User: The target is 16S rRNA (guanine(966)-N(2))-methyltransferase RsmD from Clostridia.

Target sequence: MRIIGGKHKGRKLRSFDGTDVRPTSDRAREALFNIFQTKIFGCDFYDGFCGSGAVGIEALSRGANVVMTDISPLSVKLTNENLAMIAEKAEVAESDCLKYLSNTKKRFDIIFLDPPYATDLGKKALAVVSCRGLLKEGGFAIFESDKEYVEAFDEIAFIRSRKYGKAIFNIYGKK

Starting minibinder: MTLEIFVKKDNGLYVFFVRDEDGEYYPFVFERDFKSAKEVLEAMIESADDEDLKEELEEFKKSEDYEEHFEIEN

Predicted complex (target, then binder):
Amino acid sequence: MRIIGGKHKGRKLRSFDGTDVRPTSDRAREALFNIFQTKIFGCDFYDGFCGSGAVGIEALSRGANVVMTDISPLSVKLTNENLAMIAEKAEVAESDCLKYLSNTKKRFDIIFLDPPYATDLGKKALAVVSCRGLLKEGGFAIFESDKEYVEAFDEIAFIRSRKYGKAIFNIYGKK
Amino acid sequence: MTLEIFVKKDNGLYVFFVRDEDGEYYPFVFERDFKSAKEVLEAMIESADDEDLKEELEEFKKSEDYEEHFEIEN
């Protein structure tokens, strides 16, 4: 898996499994960052299910101020190793995403949510984002799923879904 | 001690924030209507992962005045 753009373009990152480093995965990540390419530099970016850090580190490489969380200590360790490999630092915390979002004093330009597909964690996280007003003006919350997710919320609005292979990016904006 | 419970309904989703004595918020999100505060507390207890929080919720449910501590909005 490799960094696609920004300061660290072309640097390789470790994944949990060497077989997970596929061109399709790089293409999906590229497509994701094309969605908000005009907002990424200097923005506040949250990656709530960061895994290996691929998305959060891509955002960091492109000039974002990044917070990454994952409930798995193995994910946090791998993300920190990947940051060290590129001589970068970012906030990485072992935390449940819903709990982090419920307690943070921060607001974000971009919130990225890639929970396990067989869970309701993504829609729950979107509900917390809405209820707590966690998006800045003009901000987006992107929920990656394997099925389109369209729901009405009080403080965020569905904009569109974008499909790239099996991944669907459900894009919500601040109302 | 007492728990503070805050709730917001957002288009069929009920988002509860349970605040403990240390000021830590624990979220509970449900996709259904509830008939009473008791029913909410039962759902929270069933879904809680933190054993200390679960015990506190069970003690709070035994409180005769717990319905005076939150409102459920539609």
């Amino acid at each position: 898996m490799r960094i696609i753009g920004g300061k660290h373009k072309g640097r390789k990152l470790r994944s949990f499994d060497g077989t997970d480093v596929r061109p399709t995965s790089d293409r999906a990540r590229e497509a994701l960052f094309n969605i908000f390419q005009t907002k990424i530099f200097g923005c506040d970016f949250y990656d709530g299910f960061c895994g290996s850090g691929a998305v959060g580190i891509e955002a960091l490489s492109r000039g974002a101020n990044v917070v990454m969380t994952d409930i798995s200590p193995l994910s946090v360790k791998l993300t920190n190793e990947n940051l060290a490999m590129i001589a970068e630092k970012a906030e990485v915390a072992e935390s449940d995403c819903l709990k982090y979002l419920s307690n943070t004093k921060k607001r974000f330009d971009i919130i990225f949510l890639d929970p396990p597909y067989a869970t309701d964690l993504g829609k729950k996280a979107l509900a917390v984002v809405s209820c707590r007003g966690l998006l800045k003006e003009g901000g987006f919350a992107i929920f990656e799923s394997d099925k389109e997710y369209v729901e009405a919320f009080d403080e965020i609005a569905f904009i569109r879904s974008r499909k790239y292979g099996k991944a669907i990016f459900n894009i919500y904006g601040k109302k | 001690m007492t728990l503070e419970i805050f709730v917001k309904k957002d288009n069929g989703l009920y988002v509860f924030f349970v605040r403990d004595e240390d000021g830590e918020y624990y979220p509970f999100v449900f996709e259904r209507d509830f008939k009473s505060a008791k029913e909410v507390l039962e759902a929270m207890i069933e879904s809680a992962d933190d054993e200390d929080l679960k015990e506190e919720l069970e003690e709070f449910k035994k409180s005769e005045d717990y319905e005076e501590h939150f409102e459920i909005e539609n």

Nothing here is measured; all structures and effects on binding are computed predictions.

What does Lys8Trp/Glu24Ser do to the binder?

Expert: The predicted effect is negative. In the parent, Lys8 on strand 1 rests against the target's Cys131, and Glu24 on strand 3 forms a salt bridge with its Lys99. The variant cannot be placed reliably, and neither change can be blamed alone.

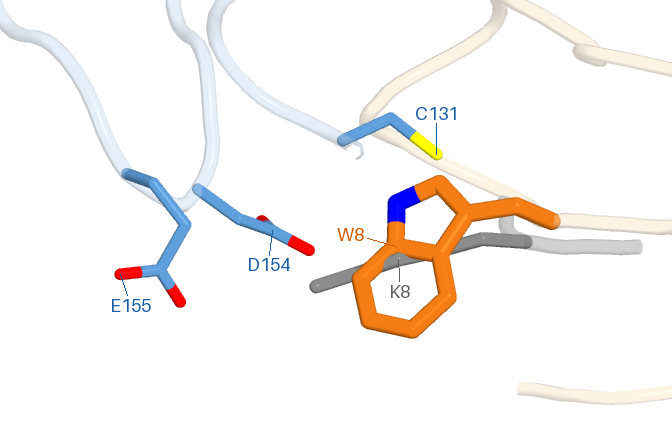
Lys8Trp near target Cys131, Asp154 and Glu155, with the old side chain gray, the new one orange and target residues blue. Dashes in these pictures mark polar contacts in a single prediction; the text follows the consensus of the predictions, so the two can differ.

User: What about Asp10Ala, on strand 1?

Expert: Predicted binding is about the same, so the parent stays. Asp10 hydrogen-bonds to the target's Ser130 and Asp154 backbone and touches Phe153, whereas alanine only grazes Glu151 and Ala152. Removing a negative charge beside Asp154 may offset the lost bonds.

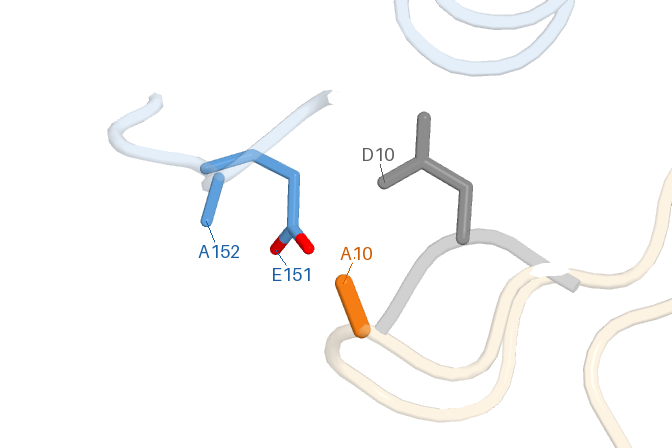
Asp10Ala near target Glu151 and Ala152, with the parent overlaid on the new pose.

User: And Val29Glu, on strand 3?

Expert: It is predicted to bind worse. Valine lies against the target's Lys124, and glutamate leaves no dependable pose. Although opposite charges might seem a good match, this spot may suit a nonpolar group along the lysine's hydrocarbon stem.

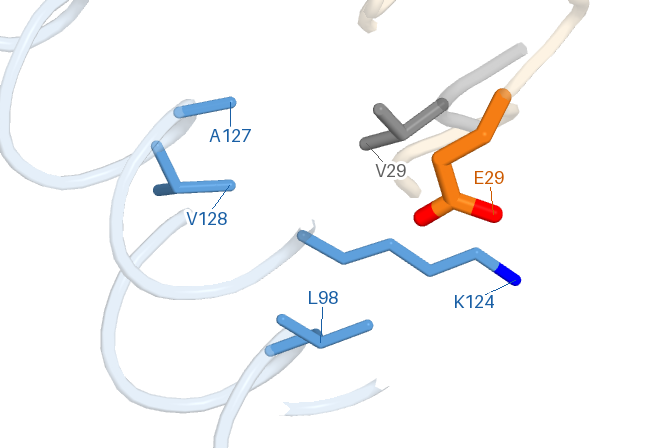
Val29Glu among target Leu98, Lys124, Ala127 and Val128.

User: How does Tyr25Lys fare on the same strand?

Expert: Its predicted effect is negative. Tyr25 contacts the target's Ser102 and Asn103, with its backbone hydrogen-bonded to the latter. A flexible, charged chain may replace the ring poorly, but the variant's placement is too uncertain to tell.

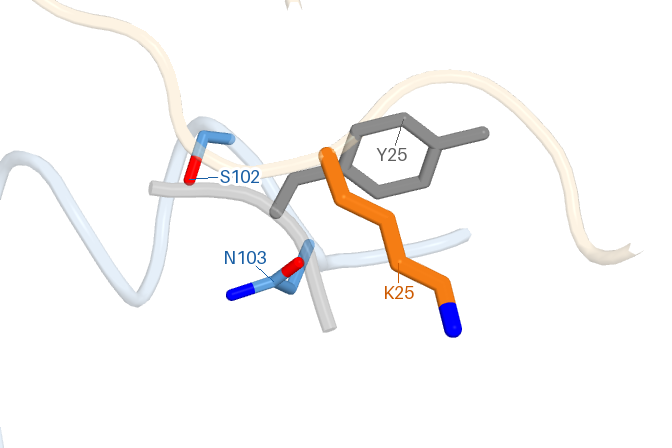
Tyr25Lys beside target Ser102 and Asn103.

User: What happens with Asn11Gly/Glu24Thr?

Expert: This pair is predicted to bind far better and becomes the parent. Loop residue Asn11 gives up hydrogen bonds to the target's Glu151 and Ala152 backbone, Glu24 loses its salt bridge, and both replacements make only glancing contact. Elsewhere, binder Asp10 gains contact with target Cys131, binder Leu13 meets target Lys123, and the binder's Val29 backbone hydrogen-bonds to target Lys124. Glycine's flexibility may let the strands settle, though the trial does not separate the two changes.

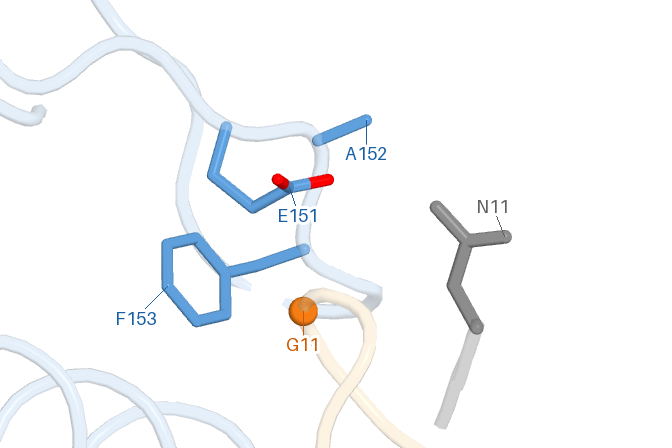
Asn11Gly near target Glu151, Ala152 and Phe153, with the earlier binder overlaid on the new pose.

User: How about Asp10Ser/Pro27Trp?

Expert: The predicted effect is strongly negative. In the parent, Asp10 bonds to the target's Ser130 and Asp154, while Pro27 on strand 3 nestles against its Leu98, Lys99 and Ser102. Tryptophan may be too bulky there, but no reliable pose emerges, and either change could be responsible.

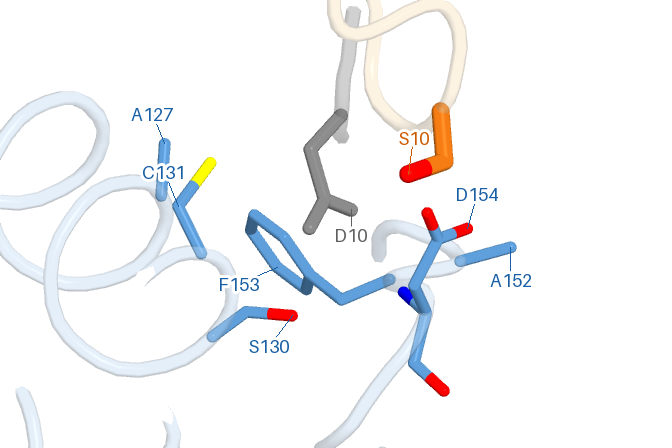
Asp10Ser overlaid on the parent's pose, near target Ser130, Cys131, Phe153 and Asp154.

User: What does Phe17Ile do on strand 2?

Expert: The variant is predicted to bind worse. Phenylalanine spans the target's Ser102, Cys131 and Arg132. Isoleucine misses Cys131, although binder Tyr25 regains contact with target Asn103. The shorter, branched side chain probably covers this patch less well.

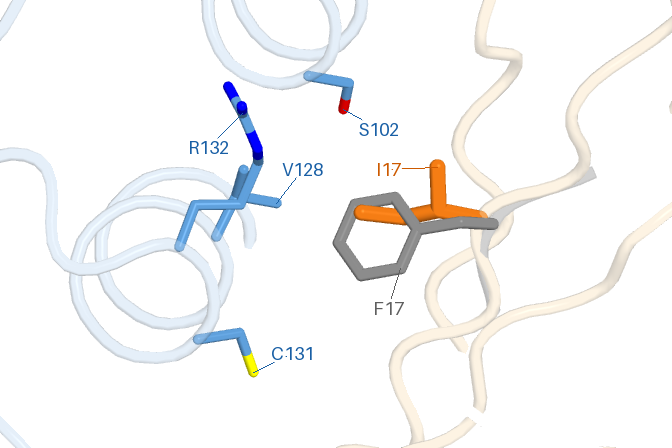
Phe17Ile facing target Ser102, Val128, Cys131 and Arg132.

User: And Asp10Ala/Met44Leu?

Expert: The predicted effect is neutral, and neither change is kept. Ala10 trades aspartate's hydrogen bonds for packing against the target's Ala127 and Phe153. The binder's Gly12 backbone bonds to target Glu151 and its Val15 reaches target Ala127, but its Val29 loses the backbone bond. Position 44, in the binder's first helix, makes no lasting target contact with either side chain.

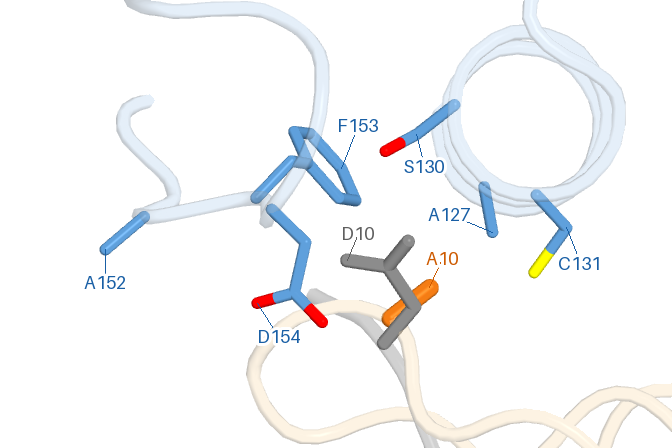
Asp10Ala among target Ala127, Ser130, Phe153 and Asp154.

User: What about Asp10Ala alone on this parent?

Expert: Here the predicted effect is negative. The contacts shift just as in the paired trial, suggesting that aspartate's bonds matter more here than in the starting design. Leu44 may compensate in the pair, though the contacts do not show how.

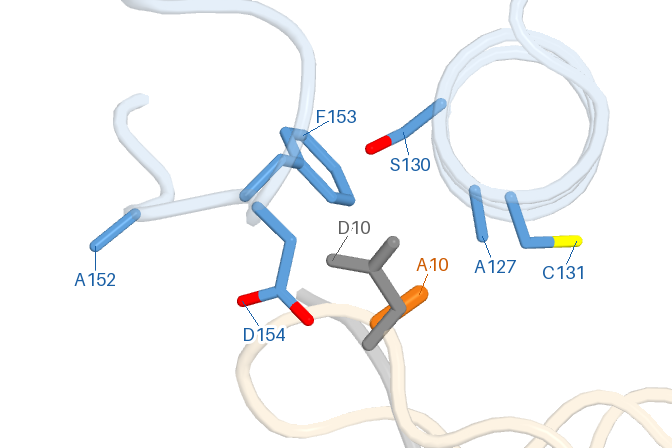
Asp10Ala beside target Ala127, Ser130, Cys131 and Asp154.

User: How does Lys38Glu fare, in helix 1?

Expert: It is predicted to bind better and is carried forward into the parent. Neither side chain touches the target consistently, so the contacts offer no explanation. A more negative binder might suit this lysine-rich site at long range.

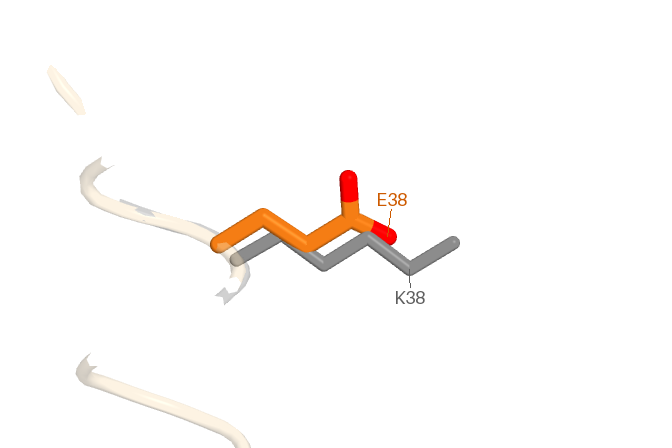
Lys38Glu, with no target residue near enough to draw.

User: What does Tyr25Lys do in this background?

Expert: Predicted binding is far worse. Lysine keeps the contact with target Ser102 and the backbone bond to target Asn103, but brings positive charge near the target's Arg132. Binder Phe17 also loses touch with target Cys131. Repulsion is a plausible cause, and could apply to the earlier Tyr25Lys trial too.

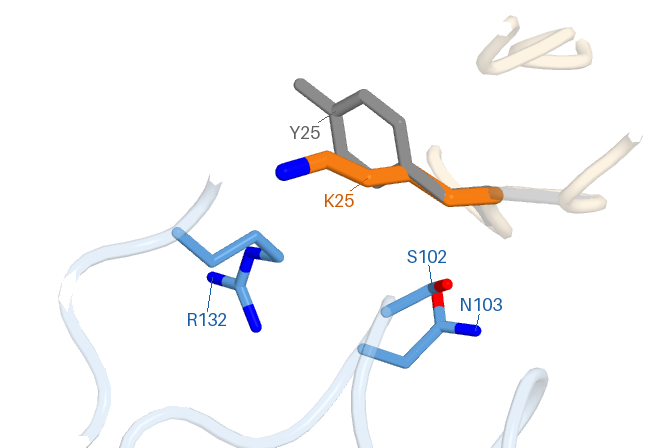
Tyr25Lys near target Ser102, Asn103 and Arg132.

User: And the loop change Glu31Arg?

Expert: It has a large negative predicted effect. Glu31 forms a salt bridge with the target's Lys123, despite lying near its acidic Asp120. Arginine pairs with target Glu151 instead, and other contacts rearrange: binder Asp10 stops packing against target Cys131 and Phe153, and binder Leu13 moves from Lys123 to Glu151. New hydrogen bonds from binder Asp10 and Gly11 apparently cannot make up for this.

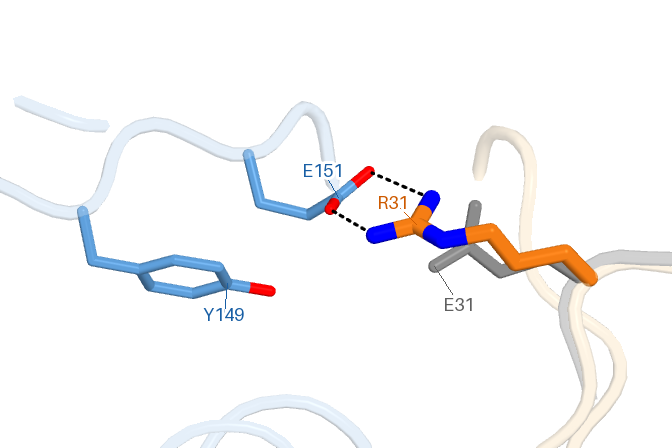
Glu31Arg near target Tyr149 and Glu151, with the parent overlaid on the new pose.

User: What about Gly12Lys, in the loop after strand 1?

Expert: This one is predicted to bind worse. Lysine leans on the target's Glu151, which glycine only brushes. However, binder Leu13 loses target Lys123 and Lys124, and binder Val29 loses its backbone bond to Lys124. The added side chain may unseat the neighbouring strands.

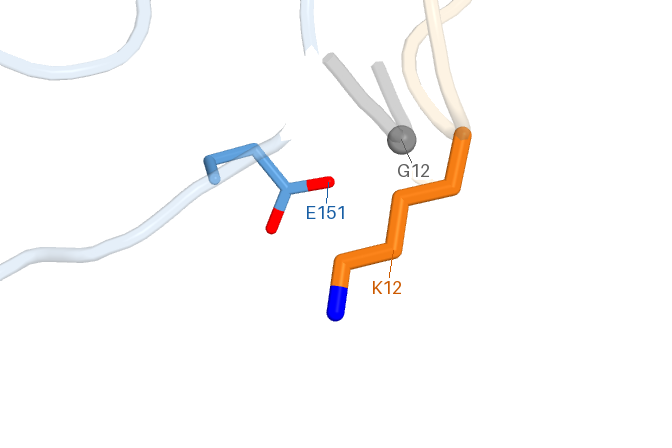
Gly12Lys beside target Glu151.

User: How does Asp10Ala fare with Glu38 present?

Expert: The predicted effect is strongly negative. Alanine again swaps the hydrogen bonds to target Ser130 and Asp154 for nonpolar contact with Ala127 and Phe153, with the same gains at binder Gly12 and Val15. This time binder Leu13 loses target Lys124, though it is unclear whether that explains the larger penalty.

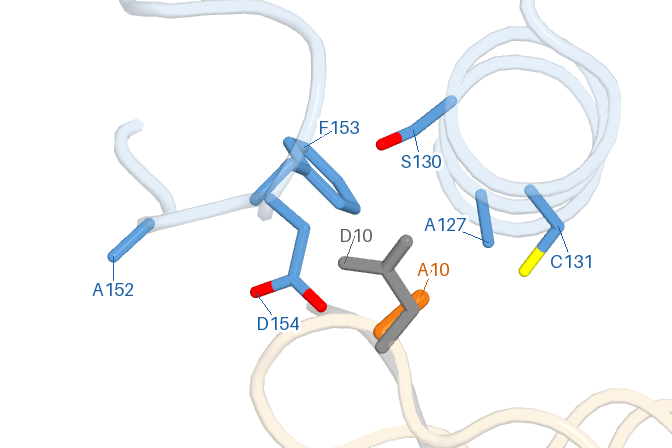
Asp10Ala near target Ala127, Ser130, Phe153 and Asp154.

User: What happens with Gly11Arg?

Expert: It is predicted to bind far worse. Arginine settles against the target's Ala152, which glycine scarcely reaches, and binder Tyr25 regains target Asn103. Yet binder Asp10 loses target Cys131, and binder Leu13 loses target Lys123 and Lys124. As with asparagine here, closer loop contact seems to come at the strands' expense.

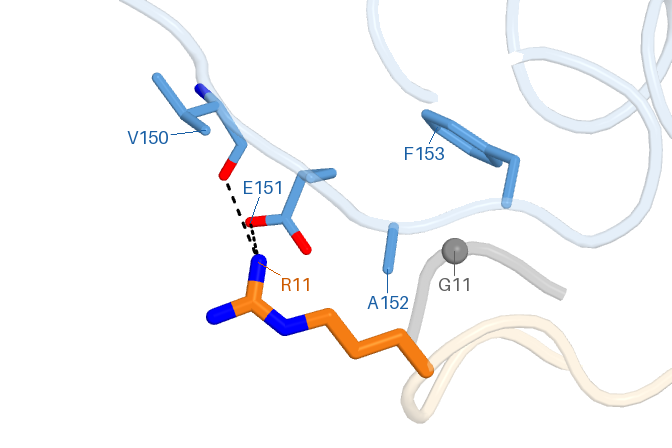
Gly11Arg beside target Val150, Glu151, Ala152 and Phe153.

User: Which design comes out best overall?

Expert: The one carrying Asn11Gly/Glu24Thr/Lys38Glu. It is predicted to bind far better than the start, with a confidently modelled interface.

Final sequence: MTLEIFVKKDGGLYVFFVRDEDGTYYPFVFERDFKSAEEVLEAMIESADDEDLKEELEEFKKSEDYEEHFEIEN

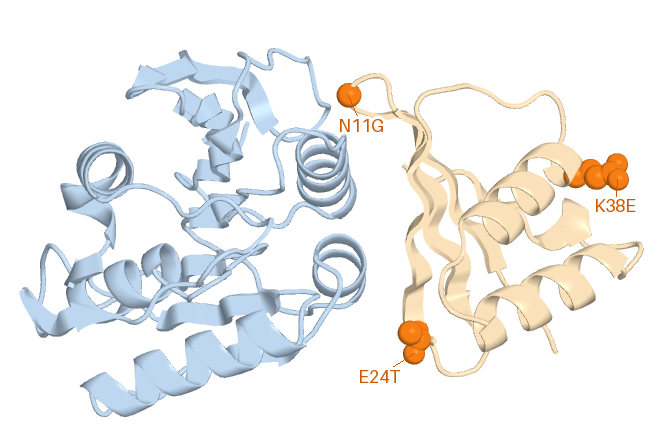
The whole final complex, with the target pale blue, the binder pale orange and side chains that differ from the start as orange spheres.

User: What does this target want from a binder?

Expert: The predictions favor strands that lay mostly uncharged side chains across the target's helices. On the binder, that means aromatic Phe17 against target Ser102, Val128, Cys131 and Arg132, aromatic Tyr25 against target Ser102, and nonpolar Leu13 and Val29 against target Lys124. Compact Pro27 also sits in this layer, though its role is never isolated.

Two acidic binder residues are favored alongside: Asp10, hydrogen-bonded to target Ser130 and the Asp154 backbone, especially in the later parents, and Glu31, paired with target Lys123. Binder Lys8 adds a modelled salt bridge to target Asp154. The predictions also favor glycines at binder positions 11 and 12, and glutamate over lysine at 38, away from the interface.

They disfavor positive side chains at binder positions 11, 12, 25 and 31, glutamate at 29 and isoleucine at 17. Extra contact with the target's loop at Glu151 and Ala152 appears to be a poor trade when it costs packing along the helix bearing Lys123, Lys124 and Cys131.